# Interface edits in a nanobody against a Novosphingobium response regulator receiver protein

The starting design was a nanobody (VHH) modelled against a largely helical face of a response regulator receiver protein from Novosphingobium, which it met with all three CDR loops and part of its framework.

Target sequence: MERTTPTVLVIDDVAEIVEELLTLLSLREISATGAHSLDGAIGALENAPQIRVIACDVRLGKESGFDICDRIRTHPRLKARNFAYIFISGDPMRLNQASHLPKHSILTKPVEPRALIELLREKLDAMRTIG

Starting nanobody: QVQLVESGGGLVQAGGSLRLSCAASGYTSNILAMGWFRQAPGKEREGVAAMRLKGGTTLYADSVKGRFTISRDKGKNTVYLQMDSLKPEDTATYYCAALTIDSPSMFHWHWGQGTQVTVSS

Computed backbone of the complex, before any changes:
Amino acid sequence: MERTTPTVLVIDDVAEIVEELLTLLSLREISATGAHSLDGAIGALENAPQIRVIACDVRLGKESGFDICDRIRTHPRLKARNFAYIFISGDPMRLNQASHLPKHSILTKPVEPRALIELLREKLDAMRTIG
Amino acid sequence: QVQLVESGGGLVQAGGSLRLSCAASGYTSNILAMGWFRQAPGKEREGVAAMRLKGGTTLYADSVKGRFTISRDKGKNTVYLQMDSLKPEDTATYYCAALTIDSPSMFHWHWGQGTQVTVSS
Repeated sequence: MERTTPTVLVIDDVAEIVEELLTLLSLREISATGAHSLDGAIGALENAPQIRVIACDVRLGKESGFDICDRIRTHPRLKARNFAYIFISGDPMRLNQASHLPKHSILTKPVEPRALIELLREKLDAMRTIG
Repeated sequence: QVQLVESGGGLVQAGGSLRLSCAASGYTSNILAMGWFRQAPGKEREGVAAMRLKGGTTLYADSVKGRFTISRDKGKNTVYLQMDSLKPEDTATYYCAALTIDSPSMFHWHWGQGTQVTVSS
């Protein structure tokens, strides 16, 4: 029985981090799913049309988390959907590329769980008001 | 695919206790966490308690902390929810859930059929 309609996608290349966050969010009334690669993230977005917020680690092994934006923009079905983005980074100096990215928020590592939850709720509330 | 079977629901007076059980079978090697969710009529499903199977870390919703305890059998994919000091607002269908990691690198929650808990005043 598929009883959950996720509104948040969490992306980190370390599967244990995704598992920890999904477990935490499930207990804070945030319906979320996860992926540990960009390919997995695209699959999750295709399977869950209600996802409105993407929280993504900037470093995904050898890939950049910022690449999710280009993947969505060029995807035949996902390009029509609107997302709010949260990027999670250990190096704030690499975040100066914001001029070519869609509107986004940034969390600096180490991520405090309360800060992530508050930001997710803020983004979800903003998306509900618009749509 | 994992199969989840709940048991232990029922009718109980406020202040009473119940113990729910959930056994996972089938493909269980990819389970990362198990837990309990609940849904009252007219309300959204909410998480109650979860346990990460690696390391045994437990997490609780604020509404049940100090009253509910999640536990597991060692070496088995069976989890329990001990519910003490029950209140009428705990009345809900309780679902066992398992978080799995699937190919191609996606995470998925699987749900049981649910068991009814009714707390009378």

All structures, and every gain or loss of binding, were computed rather than measured. Residues are numbered sequentially along each chain, not by an antibody scheme.

In CDR3, Phe107 lay between a target helix and strand, forming backbone hydrogen bonds with the target's Thr33 and Gly34. The binder's Leu32, Arg52 and Leu99 gathered around the target's Glu19, with Arg52 forming a salt bridge. Further along that helix, the binder's Leu59, Phe37 and Trp109 together covered the target's Thr23, Ser26 and Leu27. Each mutant was made from the best design so far, called the baseline, and compared with it.

## L99R and I101V

The first mutant changed two CDR3 residues: Leu99, which rested on the target's Glu19 and Leu22, and Ile101, which met the target's His36. Predicted binding was far weaker, and no reliable pose emerged. Arginine may have suited the nonpolar Leu22 poorly, but the two effects could not be separated.

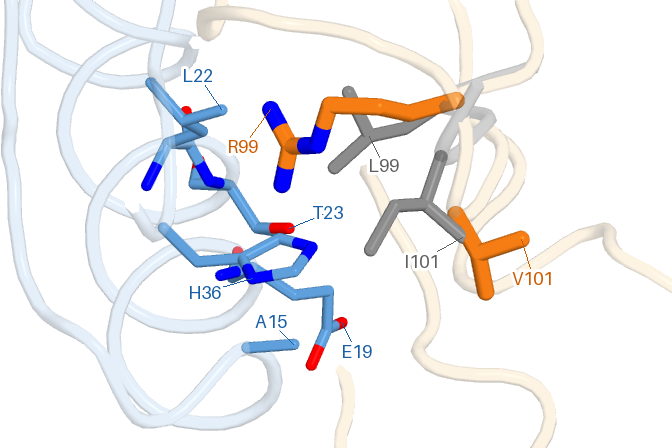
L99R and I101V laid onto the earlier pose near target Glu19, Leu22 and His36, with old side chains gray, new ones orange and target residues blue. The close-ups each come from a single predicted structure, whose polar contacts are dashed; the discussion ignores those that don't recur across predictions.

## L32Q and M106Y

Leu32 in CDR1 touched the target's Glu19, while Met106 in CDR3 lay over the target's Gly40, Gly43 and Ala44. With glutamine and tyrosine in their places, the mutant outperformed the starting design in silico and became the baseline. Gln32 stayed against Glu19. Tyr106 contacted the target's Ala35, Gly43, Ala44 and Asn47 and hydrogen-bonded to Asn47, although the binder's Ser105 lost a hydrogen bond to target His36. A flat ring plausibly suited this patch of small residues, and an amide the acidic Glu19, so either edit could have contributed.

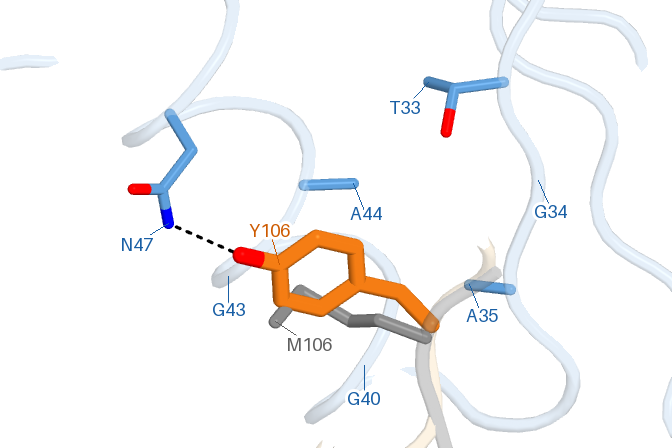
M106Y beside target Ala35, Gly43, Ala44 and Asn47.

## I101E

The binder's Ile101, which leaned on the target's His36, was changed to glutamate. The edit was predicted to be severely damaging, and the complex could not be modelled with confidence. Replacing a nonpolar contact with a negative charge near an acidic surface was a likely cause.

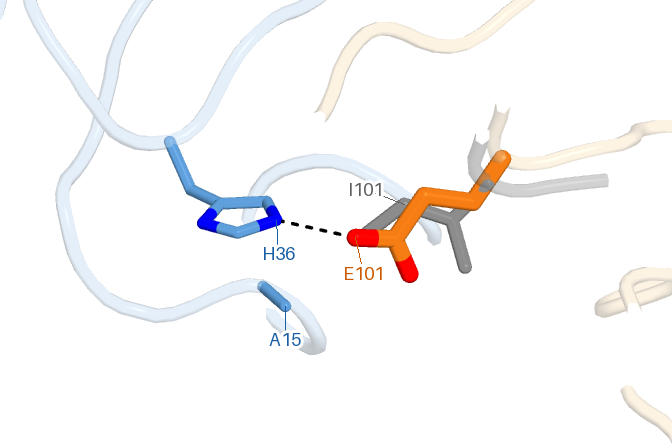
I101E with target Ala15 and His36.

## P104G

Pro104 in CDR3, which only grazed the target's Asp39, Gly40 and Gly43, became glycine. This mutant was superior by the score, and the edit was carried forward. Gly104 merely brushed Gly40, so contacts did not explain the gain. A freer backbone may have let neighbouring loop residues settle better.

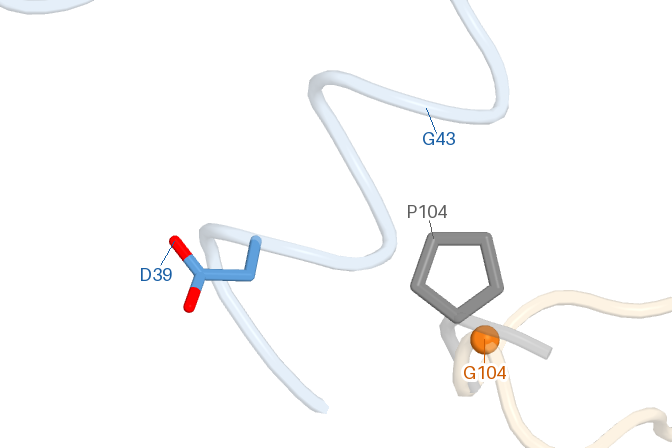
P104G near target Asp39 and Gly43.

## L99S

Serine replaced the binder's Leu99, which sat against the target's Glu19 and Leu22. The mutant underperformed badly in silico and gave no dependable pose. A small polar side chain probably could not cover Leu22, a reading also consistent with the earlier mutant containing L99R.

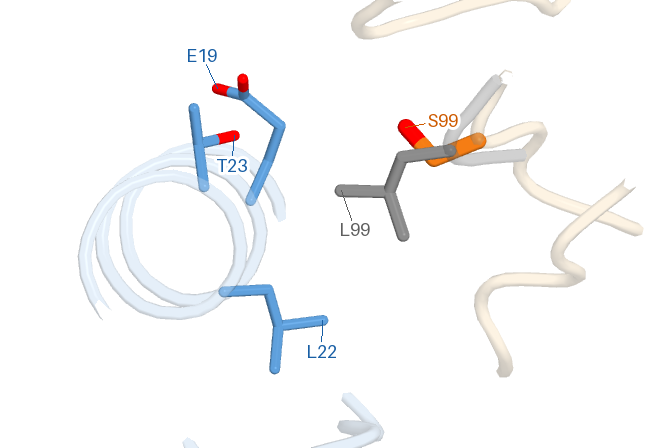
L99S laid onto the earlier pose, with target Glu19, Leu22 and Thr23.

## F107L

Besides its backbone hydrogen bonds, the binder's Phe107 contacted the target's Ala15, Val18, Glu19, Leu22 and Gly34. With leucine there, predicted binding was much weaker, and the nanobody's placement became uncertain. In this baseline, the smaller side chain may have filled too little of the space between helix and strand.

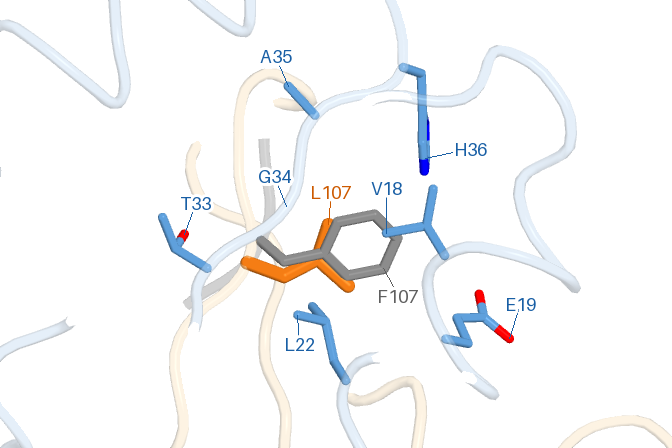
F107L among target Val18, Glu19, Leu22 and Gly34.

## S105I and W109F

In CDR3, Ser105 lay against the target's His36 and shared a backbone hydrogen bond with it, and Trp109 rested on the target's Ser26. Changing them to isoleucine and phenylalanine gave a mutant far inferior by the score, without a trustworthy pose. A branched residue might have crowded the loop, or the smaller ring might have covered Ser26 less well.

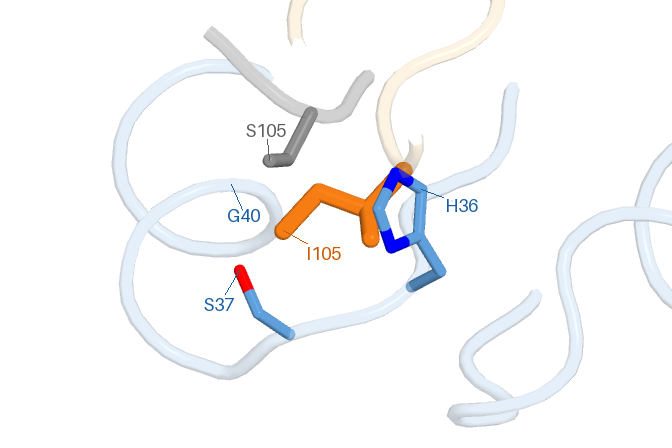
S105I laid onto the earlier pose, beside target His36, Ser37 and Gly40.

## F107V and W109D

This mutant replaced two binder aromatics, Phe107 between the target's helix and strand and Trp109 on the target's Ser26, with valine and aspartate. It underperformed in silico and adopted a different pose. Val107 retained only the contact with target Leu22, without the backbone hydrogen bonds, and Asp109 scarcely reached target Arg3. Losing both rings probably loosened the hold of CDR3.

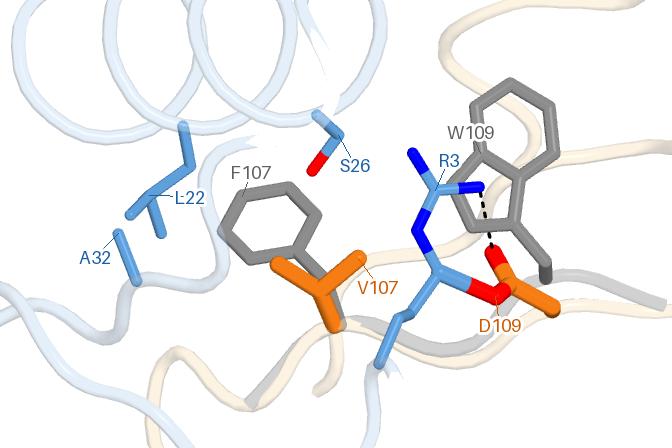
F107V and W109D, with the old binder laid onto the new pose, near target Arg3, Leu22 and Ser26.

## Q32K

The binder's Gln32, in contact with the target's Glu19, was changed to lysine. The edit was predicted to be advantageous and joined the baseline. Lys32 still lay against Glu19, while the binder's Arg52 lost a salt bridge to target Glu16 and its Ser105 lost packing against target His36. Lys32 formed no salt bridge in the model, so general attraction to the acidic helix was the likelier benefit.

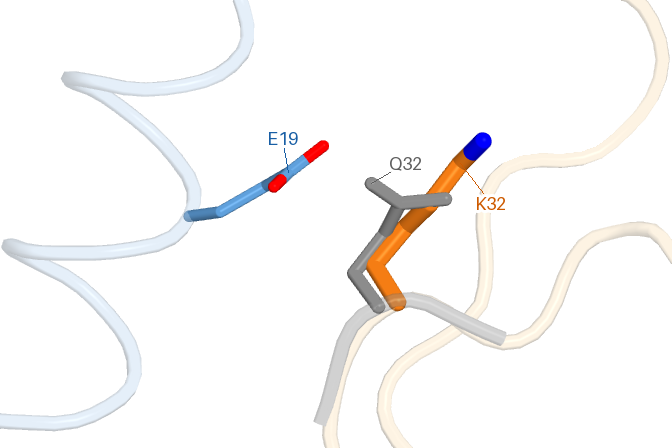
Q32K beside target Glu19.

## S105G and F107L

The binder's Ser105 now only skimmed the target's Ala35 and Gly40, while Phe107 held its site and also touched target His36. When they became glycine and leucine, predicted binding was far weaker. Gly105 made only glancing contacts. Leu107 lost the target's Ala15, Glu19 and His36 and the backbone bond to Gly34, and the binder's Tyr106 lost its hydrogen bond to Asn47. Added flexibility beside a smaller anchor may have unsettled the whole segment.

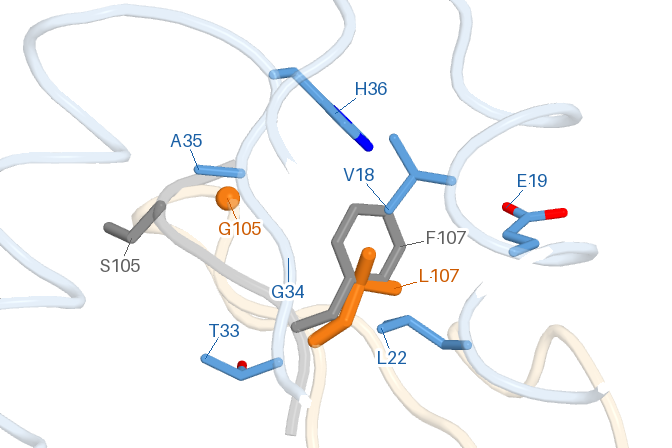
S105G and F107L with target Val18, Leu22, Gly34 and His36.

## K32E

Glutamate replaced the binder's Lys32, reversing the charge next to the target's Glu19. The mutant was markedly inferior by the score. Glu32 still touched Glu19, and the binder's Arg52 gained packing there, which pointed to repulsion between the acids rather than lost contact.

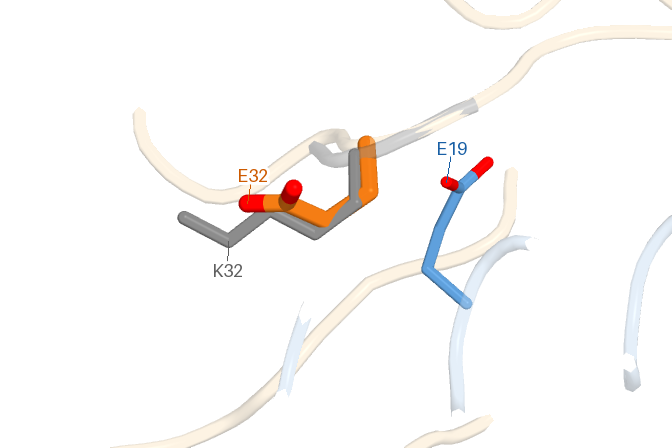
K32E beside target Glu19.

## F107L in the presence of Lys32

The binder's Phe107, spanning the target's helix and strand, was again changed to leucine alone. This time the edit was predicted to be tolerated, about level with the baseline, which kept phenylalanine. Leu107 packed only against the target's Leu22 and His36 but preserved the backbone bonds to Thr33 and Gly34. Only Q32K distinguished this mutant from the earlier F107L, so the lysine may have steadied the complex enough to accommodate a smaller residue.

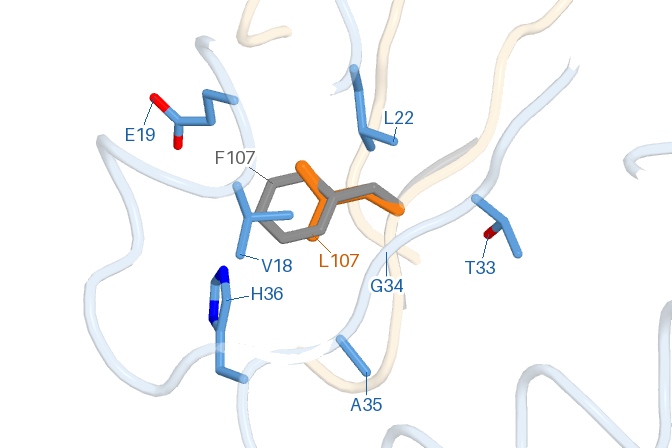
F107L with target Leu22, Thr33, Gly34 and His36.

## Y106S and F107L

The same leucine edit was paired with serine in place of the binder's Tyr106, which covered the target's Ala35, Gly43 and Ala44 and bonded to Asn47. The pair was predicted to be highly damaging. Ser106 hardly met the target, although Leu107 kept its backbone bonds and the binder's His110 gained contact with target Met1. Since F107L alone was tolerated in this baseline, losing the tyrosine was the probable cause, perhaps compounded by the leucine.

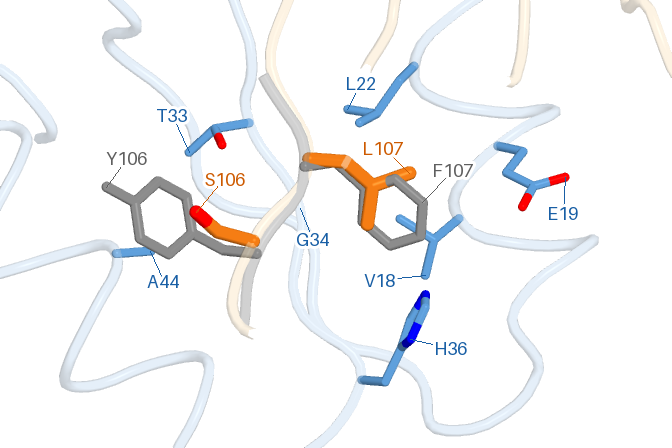
Y106S and F107L near target Leu22, Thr33, Gly34 and Ala44.

## L59F

Leu59 in CDR2, seated on the target's Thr23 and Leu27, was enlarged to phenylalanine. Predicted binding was weaker. Phe59 kept both contacts and added the target's Glu20, so the contacts offered no clear explanation, though the ring may have fitted awkwardly beside that acid.

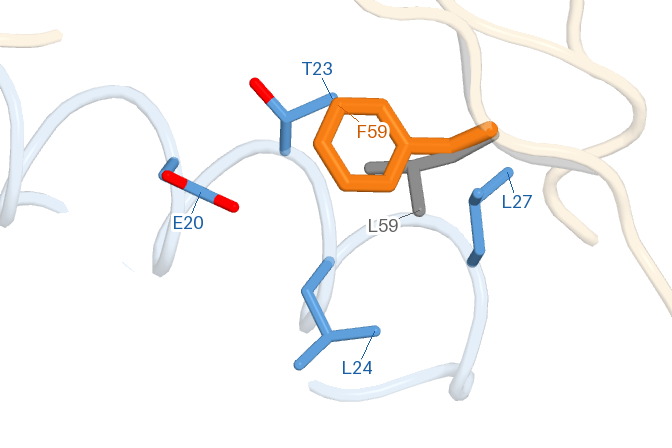
L59F with target Glu20, Thr23, Leu24 and Leu27.

## K32I

The binder's Lys32, against the target's Glu19, was exchanged for isoleucine. The mutant greatly underperformed in silico and could not be placed reliably. Loss of the positive charge probably contributed, but uncharged leucine and glutamine had both supported a pose, so isoleucine's branching near the backbone may also have mattered.

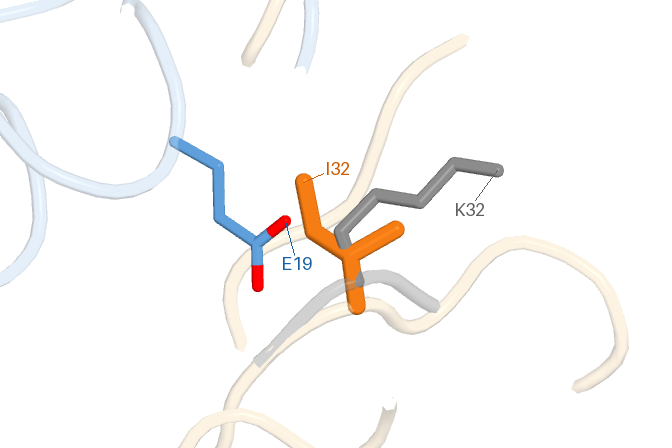
K32I beside target Glu19.

## The design carrying L32K, P104G and M106Y

The best design overall was the baseline established by Q32K. It was far superior to the start by the score, and its interface was predicted with confidence.

Final nanobody: QVQLVESGGGLVQAGGSLRLSCAASGYTSNIKAMGWFRQAPGKEREGVAAMRLKGGTTLYADSVKGRFTISRDKGKNTVYLQMDSLKPEDTATYYCAALTIDSGSYFHWHWGQGTQVTVSS

Alongside the contacts of Lys32 and Tyr106, the binder's Arg52, Lys54 and Arg45 formed salt bridges with the target's Glu19, Glu16 and Glu2, respectively. The binder's Glu46 remained close to the like-charged target Glu29.

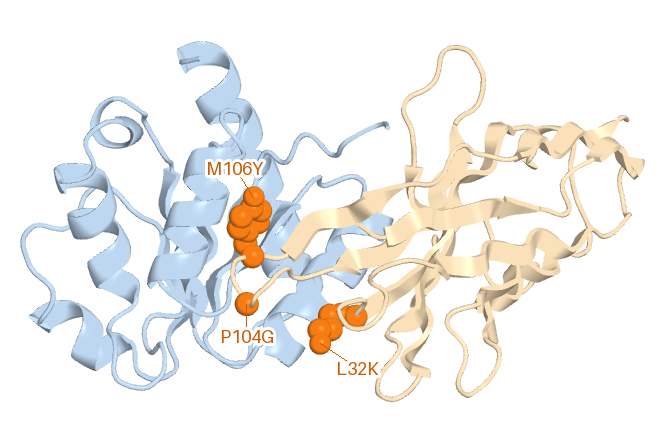
The final complex, with the target pale blue, the binder pale orange and side chains that differ from the start as orange spheres.

## What the target wants from a binder

The predictions favored positive charge facing the target's acidic helix, with lysine at binder position 32 accompanying Arg52 and Lys54. In CDR3 they favored tyrosine at 106, covering small target residues and reaching Asn47, and glycine over proline at 104. Position 107 called for a large hydrophobic residue whose backbone bonded to the target strand. Phenylalanine was the dependable choice, as leucine was tolerated only with Lys32 present and its neighbours intact.

The predictions also favored keeping Leu59, Leu99 and Ile101 as aliphatic contacts. Ser105 and Trp109 appeared worth retaining, though neither was edited alone. They disfavored acids at 32 or 101, isoleucine at 32, polar residues at 99, phenylalanine at 59, and shrinking Phe107 together with a nearby CDR3 residue.